Student: The target is the flagellar protein FliT from Paenibacillus: MTDTEKLRHLVNKYSLLSNHTIANISELDEEQLLNYSEQRESIVNEIGSYTLLLTDDMKAEIKQLLIGEGVIVERMLEIKNEAAEWLEKRGNIRSQQNAYQHSYSADSVFIDYRK

The starting minibinder is: DDDDDDIFERYYSWIYDFNNKFSFKQARTIFTLAKFLDDEEDLKEIYKRLKSMGLIDKKEFKKLFKEYGLDDDDDD

Predicted structure:
């Protein structure tokens, strides 16, 4: 397999992975999104070995893949924000109790302001 | 059901891992992919998009920007 054929295969593999991920985006959990990220990183690193062989058509495909990455990142941030909101509701109850206990510790209160 | 502790730990782990492990890897990989396009305007647009999404903080963006030779500030 020539280097150009290897590069085409990698771009196609990325497209298949990306299309599958986007098609199922609302159903993927955190572990599956992590697995996507690792597979994509591996593919992108391999493409990096052949960048001088990228054609205009392949670059157009990569631009579409970048748009898809935005969709996937937005989903990751949605899950993070939903988790943070859920934790904030639970944490407000626990944090009020902890803040009451920790309010007599100036170091803890001072450190919280720095973070 | 009574899975609040499991949900708490799962959500807490996701936020921690995302902020400390995955957000920078995601931004780095996206920048690497965008660099393949060899177009400074595309790279600047991707940078602005990643910054507006809050995927990584300003320090991480500056580190990533230096790695790929992009100018964020004074001189270009």
């Amino acid at each position: 397999m020539t280097d150009t054929e290897k590069l085409r295969h990698l771009v196609n593999k990325y497209s298949l992975l990306s299309n599958h991920t986007i098609a199922n985006i609302s159903e993927l959990d955190e572990e599956q999104l992590l697995n996507y990220s690792e597979q994509r990183e591996s593919i992108v690193n391999e493409i990096g070995s052949y960048t001088l062989l990228l054609t205009d058509d392949m670059k157009a495909e990569i631009k579409q893949l970048l748009i898809g990455e935005g969709v996937i990142v937005e989903r990751m941030l949605e899950i993070k924000n939903e988790a943070a909101e859920w934790l904030e509701k639970r944490g407000n109850i626990r944090s009020q109790q902890n803040a009451y206990q920790h309010s007599y510790s100036a170091d803890s209160v001072f450190i919280d302001y720095r973070k | 059901d009574d899975d609040d502790d499991d949900i708490f730990e799962r959500y807490y782990s996701w936020i921690y891992d995302f902020n400390n492990k995955f957000s920078f890897k995601q931004a780095r990989t996206i920048f690497t992919l965008a660099k393949f396009l060899d177009d400074e305007e595309d790279l600047k647009e991707i940078y602005k998009r990643l910054k507006s999404m809050g995927l990584i903080d300003k320090k991480e963006f500056k580190k990533l920007f230096k790695e790929y030779g992009l100018d964020d500030d004074d001189d270009d």

Tutor: All structures and binding effects here are predictions from evaluating modelled interfaces, not measurements.

Student: The first mutant changes the binder by W14Q and L33F. W14 lies against target E30, M76, I79 and K80, and L33 against target Y14, V44, I62 and L66. What happens?

Tutor: Predicted affinity is about unchanged, so the starting sequence remains the working design. Q14 has no lasting contact, while F33 keeps the leucine's partners and adds target L65. The binder also shifts. A gain may offset a loss, but the two mutations can't be separated.

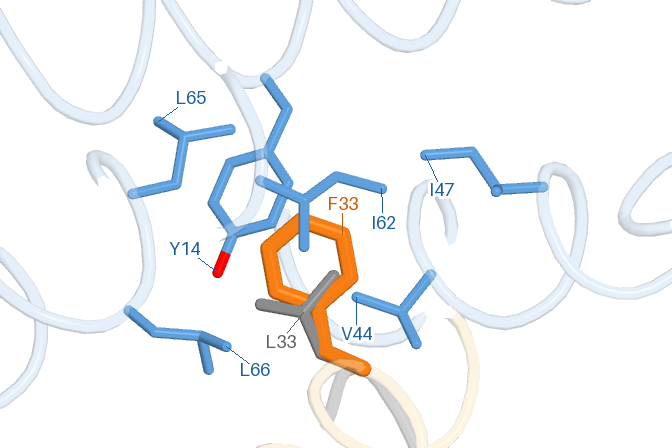
L33F, with the old side chain gray, the new one orange, and target residues including Y14, I62 and L65 blue. Only one of the repeated predictions is pictured each time, with dashes for its possible hydrogen bonds; the text counts only contacts that most of the models share.

Student: What about L33W with F36S? Besides that same leucine, this replaces F36, which rests on target V44, I47, G48, T51 and L54.

Tutor: This mutant is predicted to bind far worse. No reliable pose emerges, so there are no new contacts to read. Tryptophan may crowd its site, and serine may leave a largely nonpolar patch uncovered.

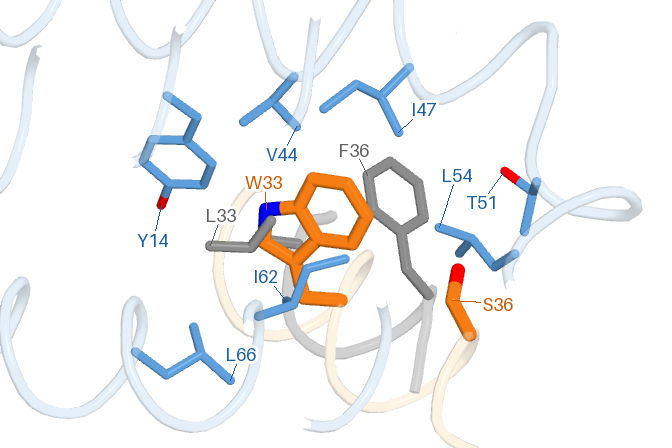
L33W and F36S with target Y14, V44, I47, L54 and L66.

Student: And L33Y with I15M, where I15 in the binder's first helix touches target A83 and A84?

Tutor: Predicted affinity decreases sharply, and the binder can't be placed with confidence. Burying a tyrosine hydroxyl among nonpolar side chains could be costly, though M15 may share the blame.

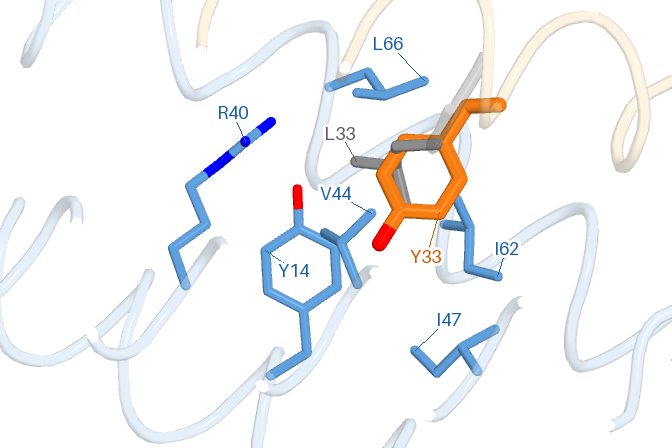
L33Y with target Y14, V44, I62 and L66.

Student: Binder N19 hydrogen-bonds to target K80. What does N19Q do?

Tutor: It underperforms in silico. Q19 holds no steady contact with the target. The amide is the same, but the extra methylene probably puts it out of position.

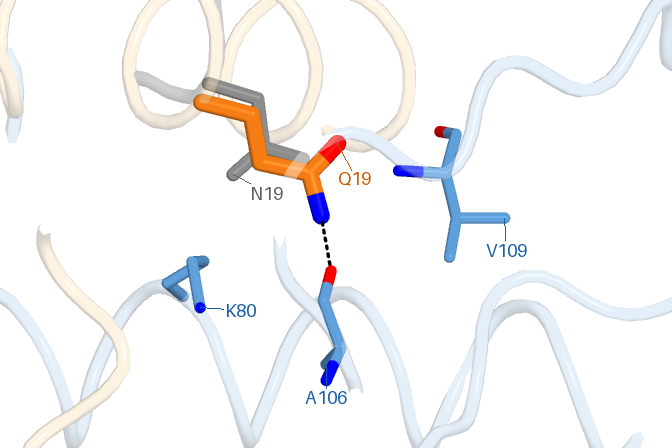
N19Q with target K80.

Student: How does F36N fare, replacing the ring that covers the target from V44 to L54?

Tutor: It is predicted to bind worse. N36 still reaches target T51 and L54 but loses V44, I47 and G48. A small polar group seems a poor substitute for a broad hydrophobic face.

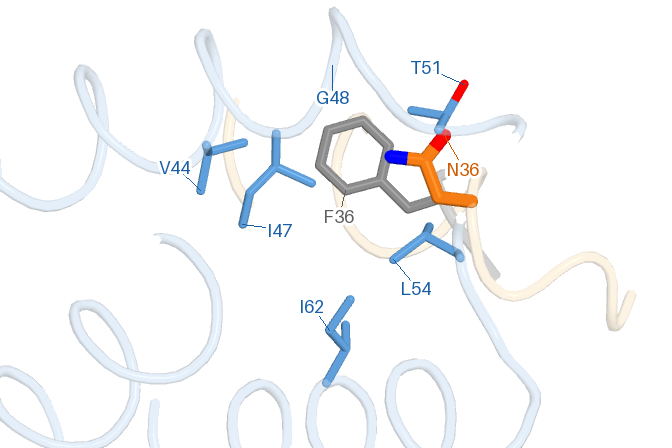
F36N with target V44, I47, G48, T51 and L54.

Student: Next are F8L and D38S. F8 sits against target W86 and L87, while D38, in a binder loop, has no stable partner.

Tutor: The pair is predicted to be damaging. L8 retains only target W86, S38 stays unengaged, and the binder moves, breaking its D4 salt bridge to target R90. Reduced packing at position 8 is a plausible cause, but it isn't isolated.

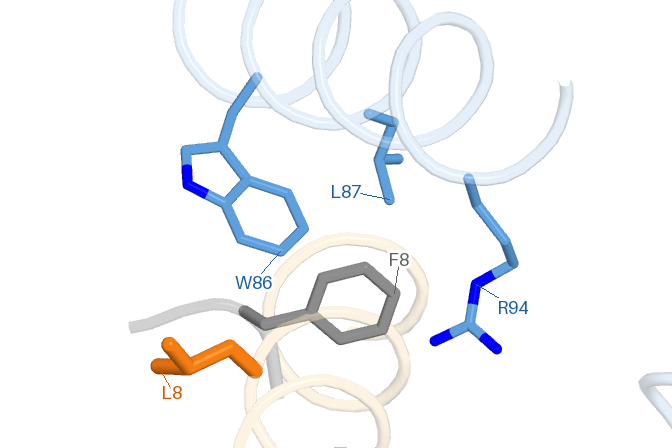
F8L with target W86, L87 and R94.

Student: What of Y12W with T29W? Y12 touches target L87, and T29 meets target R40 and V44.

Tutor: That mutant underperforms badly in silico and yields no trustworthy pose. Either tryptophan might be too bulky, with the larger jump in size at position 29, but no contacts confirm this.

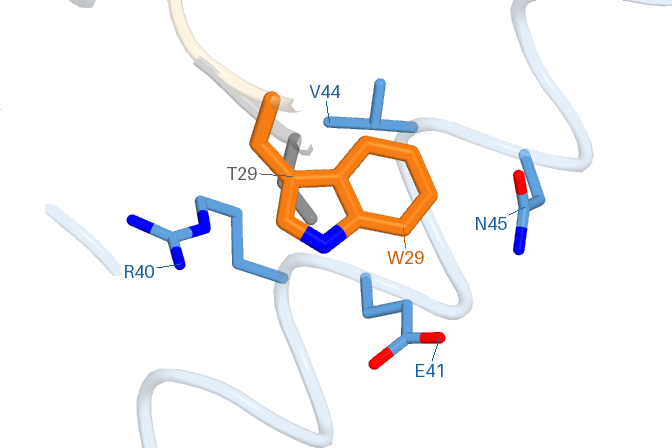
T29W with target R40, E41 and V44.

Student: And N19M, replacing the amide that bonds to target K80?

Tutor: It is predicted to be tolerated, with no clear gain, so the working design stays. In a shifted pose, M19 lies against target M76, I79 and K80. Nonpolar packing may compensate for the lost hydrogen bond, whereas glutamine offers nothing in exchange.

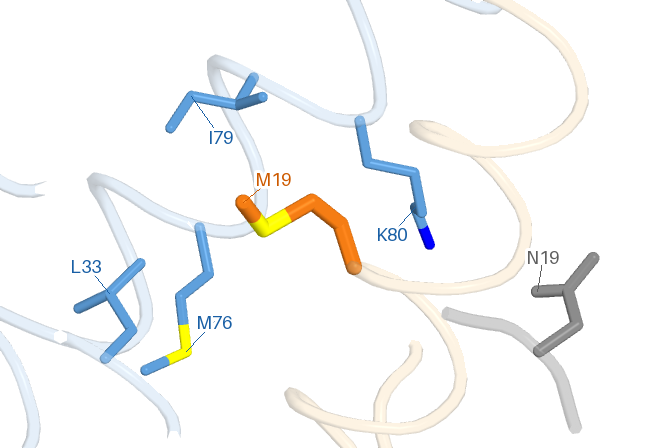
N19M with target M76, I79 and K80, the old binder overlaid on the new pose.

Student: Now F18Q and L37R. F18 contacts target M76, L77 and K80, and L37 contacts target K59, I62, K63 and L66.

Tutor: Predicted affinity decreases greatly, and the binding arrangement is uncertain. Glutamine may sacrifice hydrophobic contact, while arginine would bring positive charge near the target's lysines. Either could be responsible.

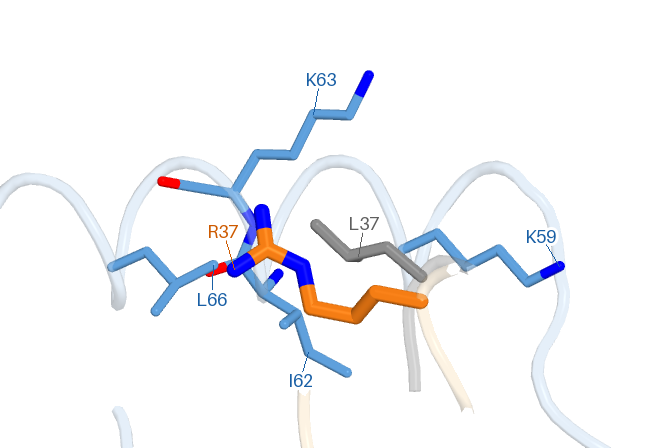
L37R overlaid on the earlier design's pose, with target K59, I62, K63 and L66.

Student: Binder I30 leans on target E69. What about I30M?

Tutor: It outperforms the starting sequence in silico and becomes the working design. M30 keeps target E69 and reaches L66. Nearby, binder Q26 gains hydrogen bonds to target E69, including its backbone, and contact with V73, although some contacts elsewhere lapse. An unbranched, flexible side chain may let this stretch of helix settle more closely.

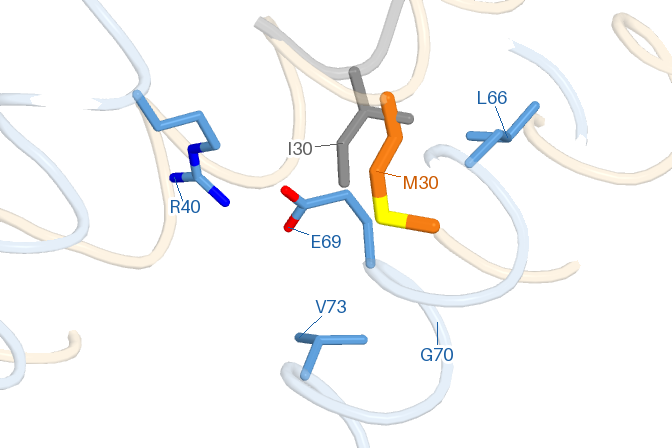
I30M with target L66, E69, G70 and V73.

Student: On that background come D4E and F36R. D4 now has no steady partner, and F36 covers target V44, I47, G48 and T51.

Tutor: Together they are predicted to be very damaging. E4 forms a salt bridge with target R90, but R36 keeps only target T51, to which it hydrogen-bonds. Binder Q26 also loses its bond to the target backbone. As with F36N, lost hydrophobic coverage is the likely cost.

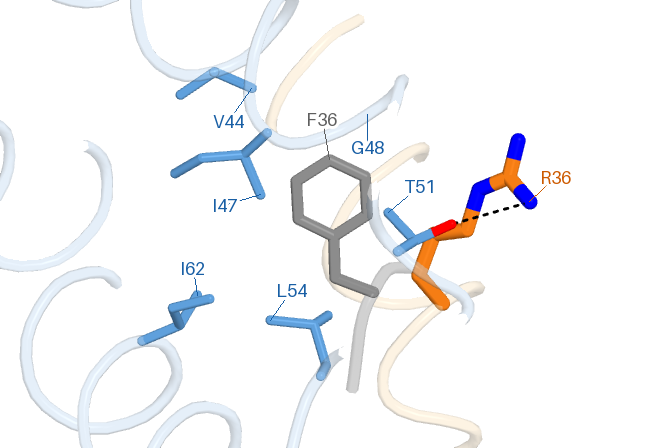
F36R with target V44, I47, G48 and T51.

Student: What about I7L with L33F? I7 touches target W86, and L33 currently touches target Y14, I62 and L66.

Tutor: This mutant is predicted to bind much worse. Both positions keep their partners, and F33 adds target V44, so local contacts don't explain it. The pose shifts, and binder Q26 loses its bond to the backbone of target E69. Since L33F appears tolerated alongside W14Q, its effect may depend on context, or I7L may contribute.

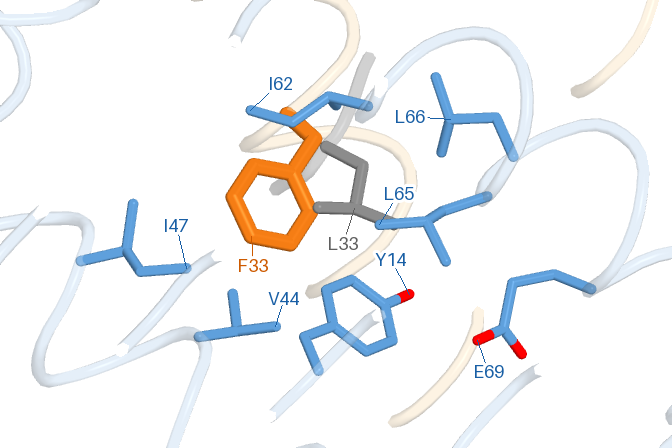
L33F with target Y14, V44, I62, L66 and E69.

Student: Binder K25 forms a salt bridge with target E41. How does K25I do?

Tutor: Predicted affinity decreases. I25 touches target S37 and E41 but cannot pair charges, and as the binder shifts, its F18 leaves target M76. This acidic spot seems to favor a positive partner.

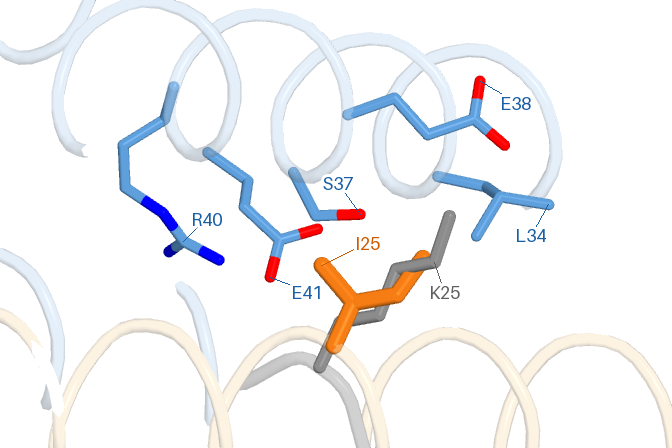
K25I with target S37, E38 and E41.

Student: Next are F22L and L37A. In the working design, F22 rests on target S37 and M76, and L37 on target K59, I62 and K63.

Tutor: Predicted affinity increases, and both mutations join I30M in the working design. L22 meets target L34, while A37 keeps only target K59. Elsewhere, binder R10 pairs with target E30, and binder N19 regains its bond to target K80. Smaller side chains may seat the helix better, though neither mutation can be credited alone.

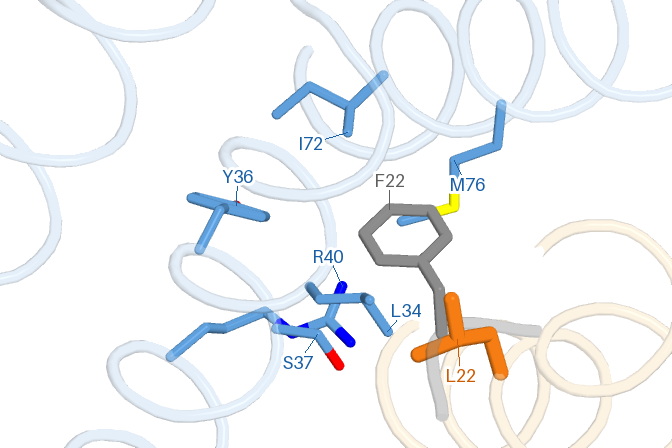
F22L with target L34, S37 and M76.

Student: And I15R with T29I? I15 lies on target A83 and A84, and T29 now lies on target R40 and E69.

Tutor: The pair is predicted to be advantageous, and both enter the working design. R15 makes a salt bridge with target E30 and touches I79, while I29 meets target Y14 and E41. The pose shifts, bringing binder E9 to target W86 and R94. Charge pairing and added nonpolar surface could both help, in unknown proportions.

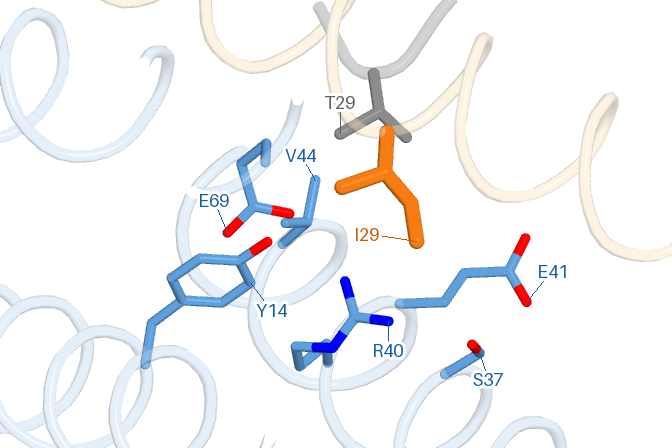
T29I with target Y14, R40, E41 and E69.

Student: What about Y12Q with S23L? Y12 now contacts target A83, W86 and L87, and S23 contacts target L77.

Tutor: This mutant underperforms the working design in silico. Q12 keeps the same neighbors and L23 adds target V73 and M76, but binder Q26 loses target V73 and the E69 backbone. Perhaps leucine displaces Q26, or glutamine covers its patch less well than a ring.

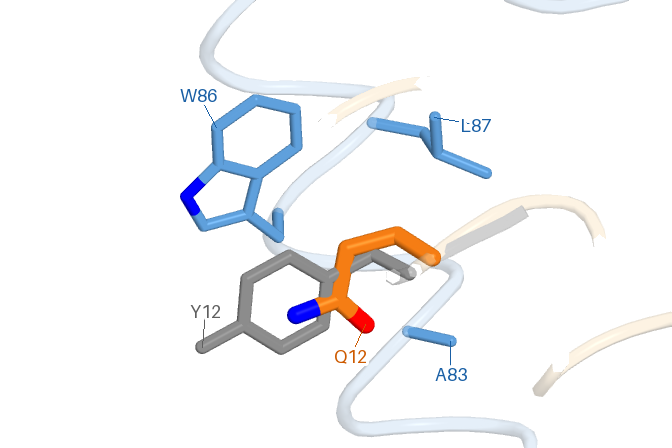
Y12Q with target A83, W86 and L87.

Student: How about F36A? Here F36 spans target V44, I47, G48, T51 and L54.

Tutor: It is predicted to bind far worse. A36 only grazes target T51, L54 and K59, and binder Q26 again loses its bond to the target backbone. This lone mutation suggests that the ring anchors its end of the helix.

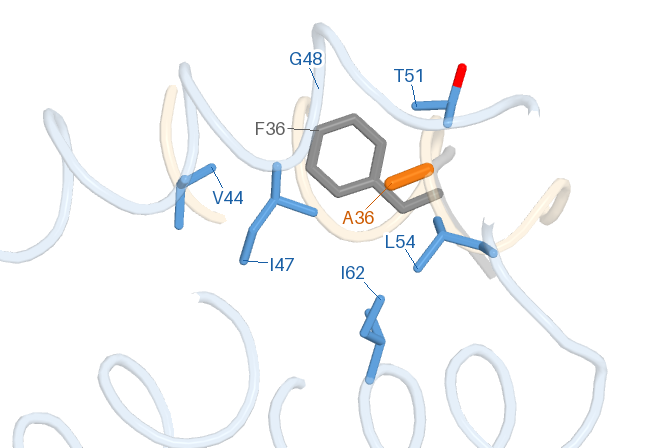
F36A with target V44, I47, T51 and L54.

Student: And E9P with R49N? E9 touches target W86 and R90 and pairs with R94. R49, in the binder's second helix, pairs with target E74.

Tutor: Predicted affinity decreases steeply. P9 keeps only target R90, and N49 has no persistent contact. Losing the salt bridges probably matters, and proline may disturb the helix, but these effects aren't separated.

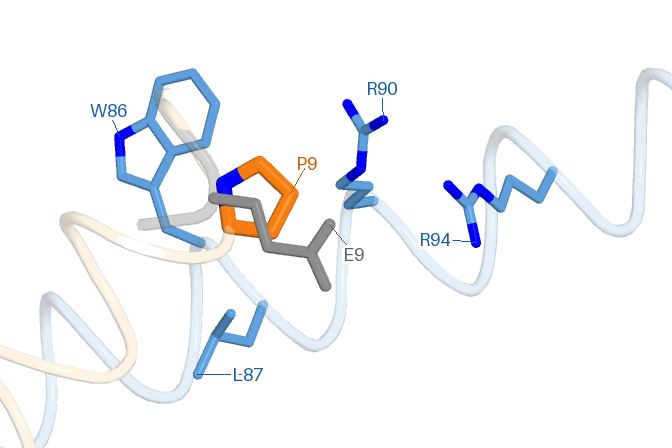
E9P with target W86, R90 and R94.

Student: Which design is best overall?

Tutor: The one carrying I15R, F22L, T29I, I30M and L37A. It is predicted to bind far better than the start, with a confidently modelled interface. Its sequence is: DDDDDDIFERYYSWRYDFNNKLSFKQARIMFTLAKFADDEEDLKEIYKRLKSMGLIDKKEFKKLFKEYGLDDDDDD

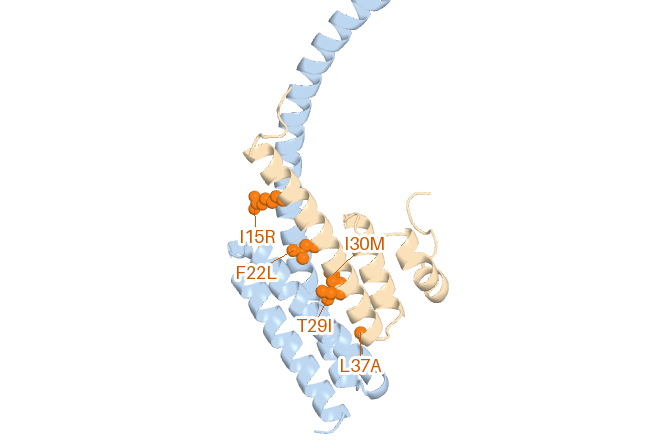
The final complex, with the target pale blue, the binder pale orange, and side chains that differ from the start as orange spheres.

Student: So what does this target want from a binder?

Tutor: The predictions favor a long helix with hydrophobic anchors and well-placed charges. The clearest anchor is binder F36, an aromatic ring over target V44, I47 and L54. Beside it, leucine at 33 suits the site formed by target Y14, I62 and L66. Flexible methionine is favored at 30, near binder Q26, whose hydrogen bond to the backbone of target E69 disappears in several mutants predicted to bind worse.

Smaller residues at binder positions 22 and 37 are favored as a pair, as are arginine at 15 and isoleucine at 29. Binder F8 and Y12 supply aromatic packing around target W86, though their evidence also comes from paired mutations. For charge, binder K25 matches target E41, R15 matches target E30, R49 matches target E74, and E9 matches target R94. Of these, only K25 is tested alone.

The predictions argue against small or polar residues at binder position 36, glutamine at 19 and isoleucine at 25. Less certainly, they warn against tryptophan or tyrosine at 33, tryptophan at 12 or 29, arginine at 37 beside the target's lysines, and proline at 9 within the helix.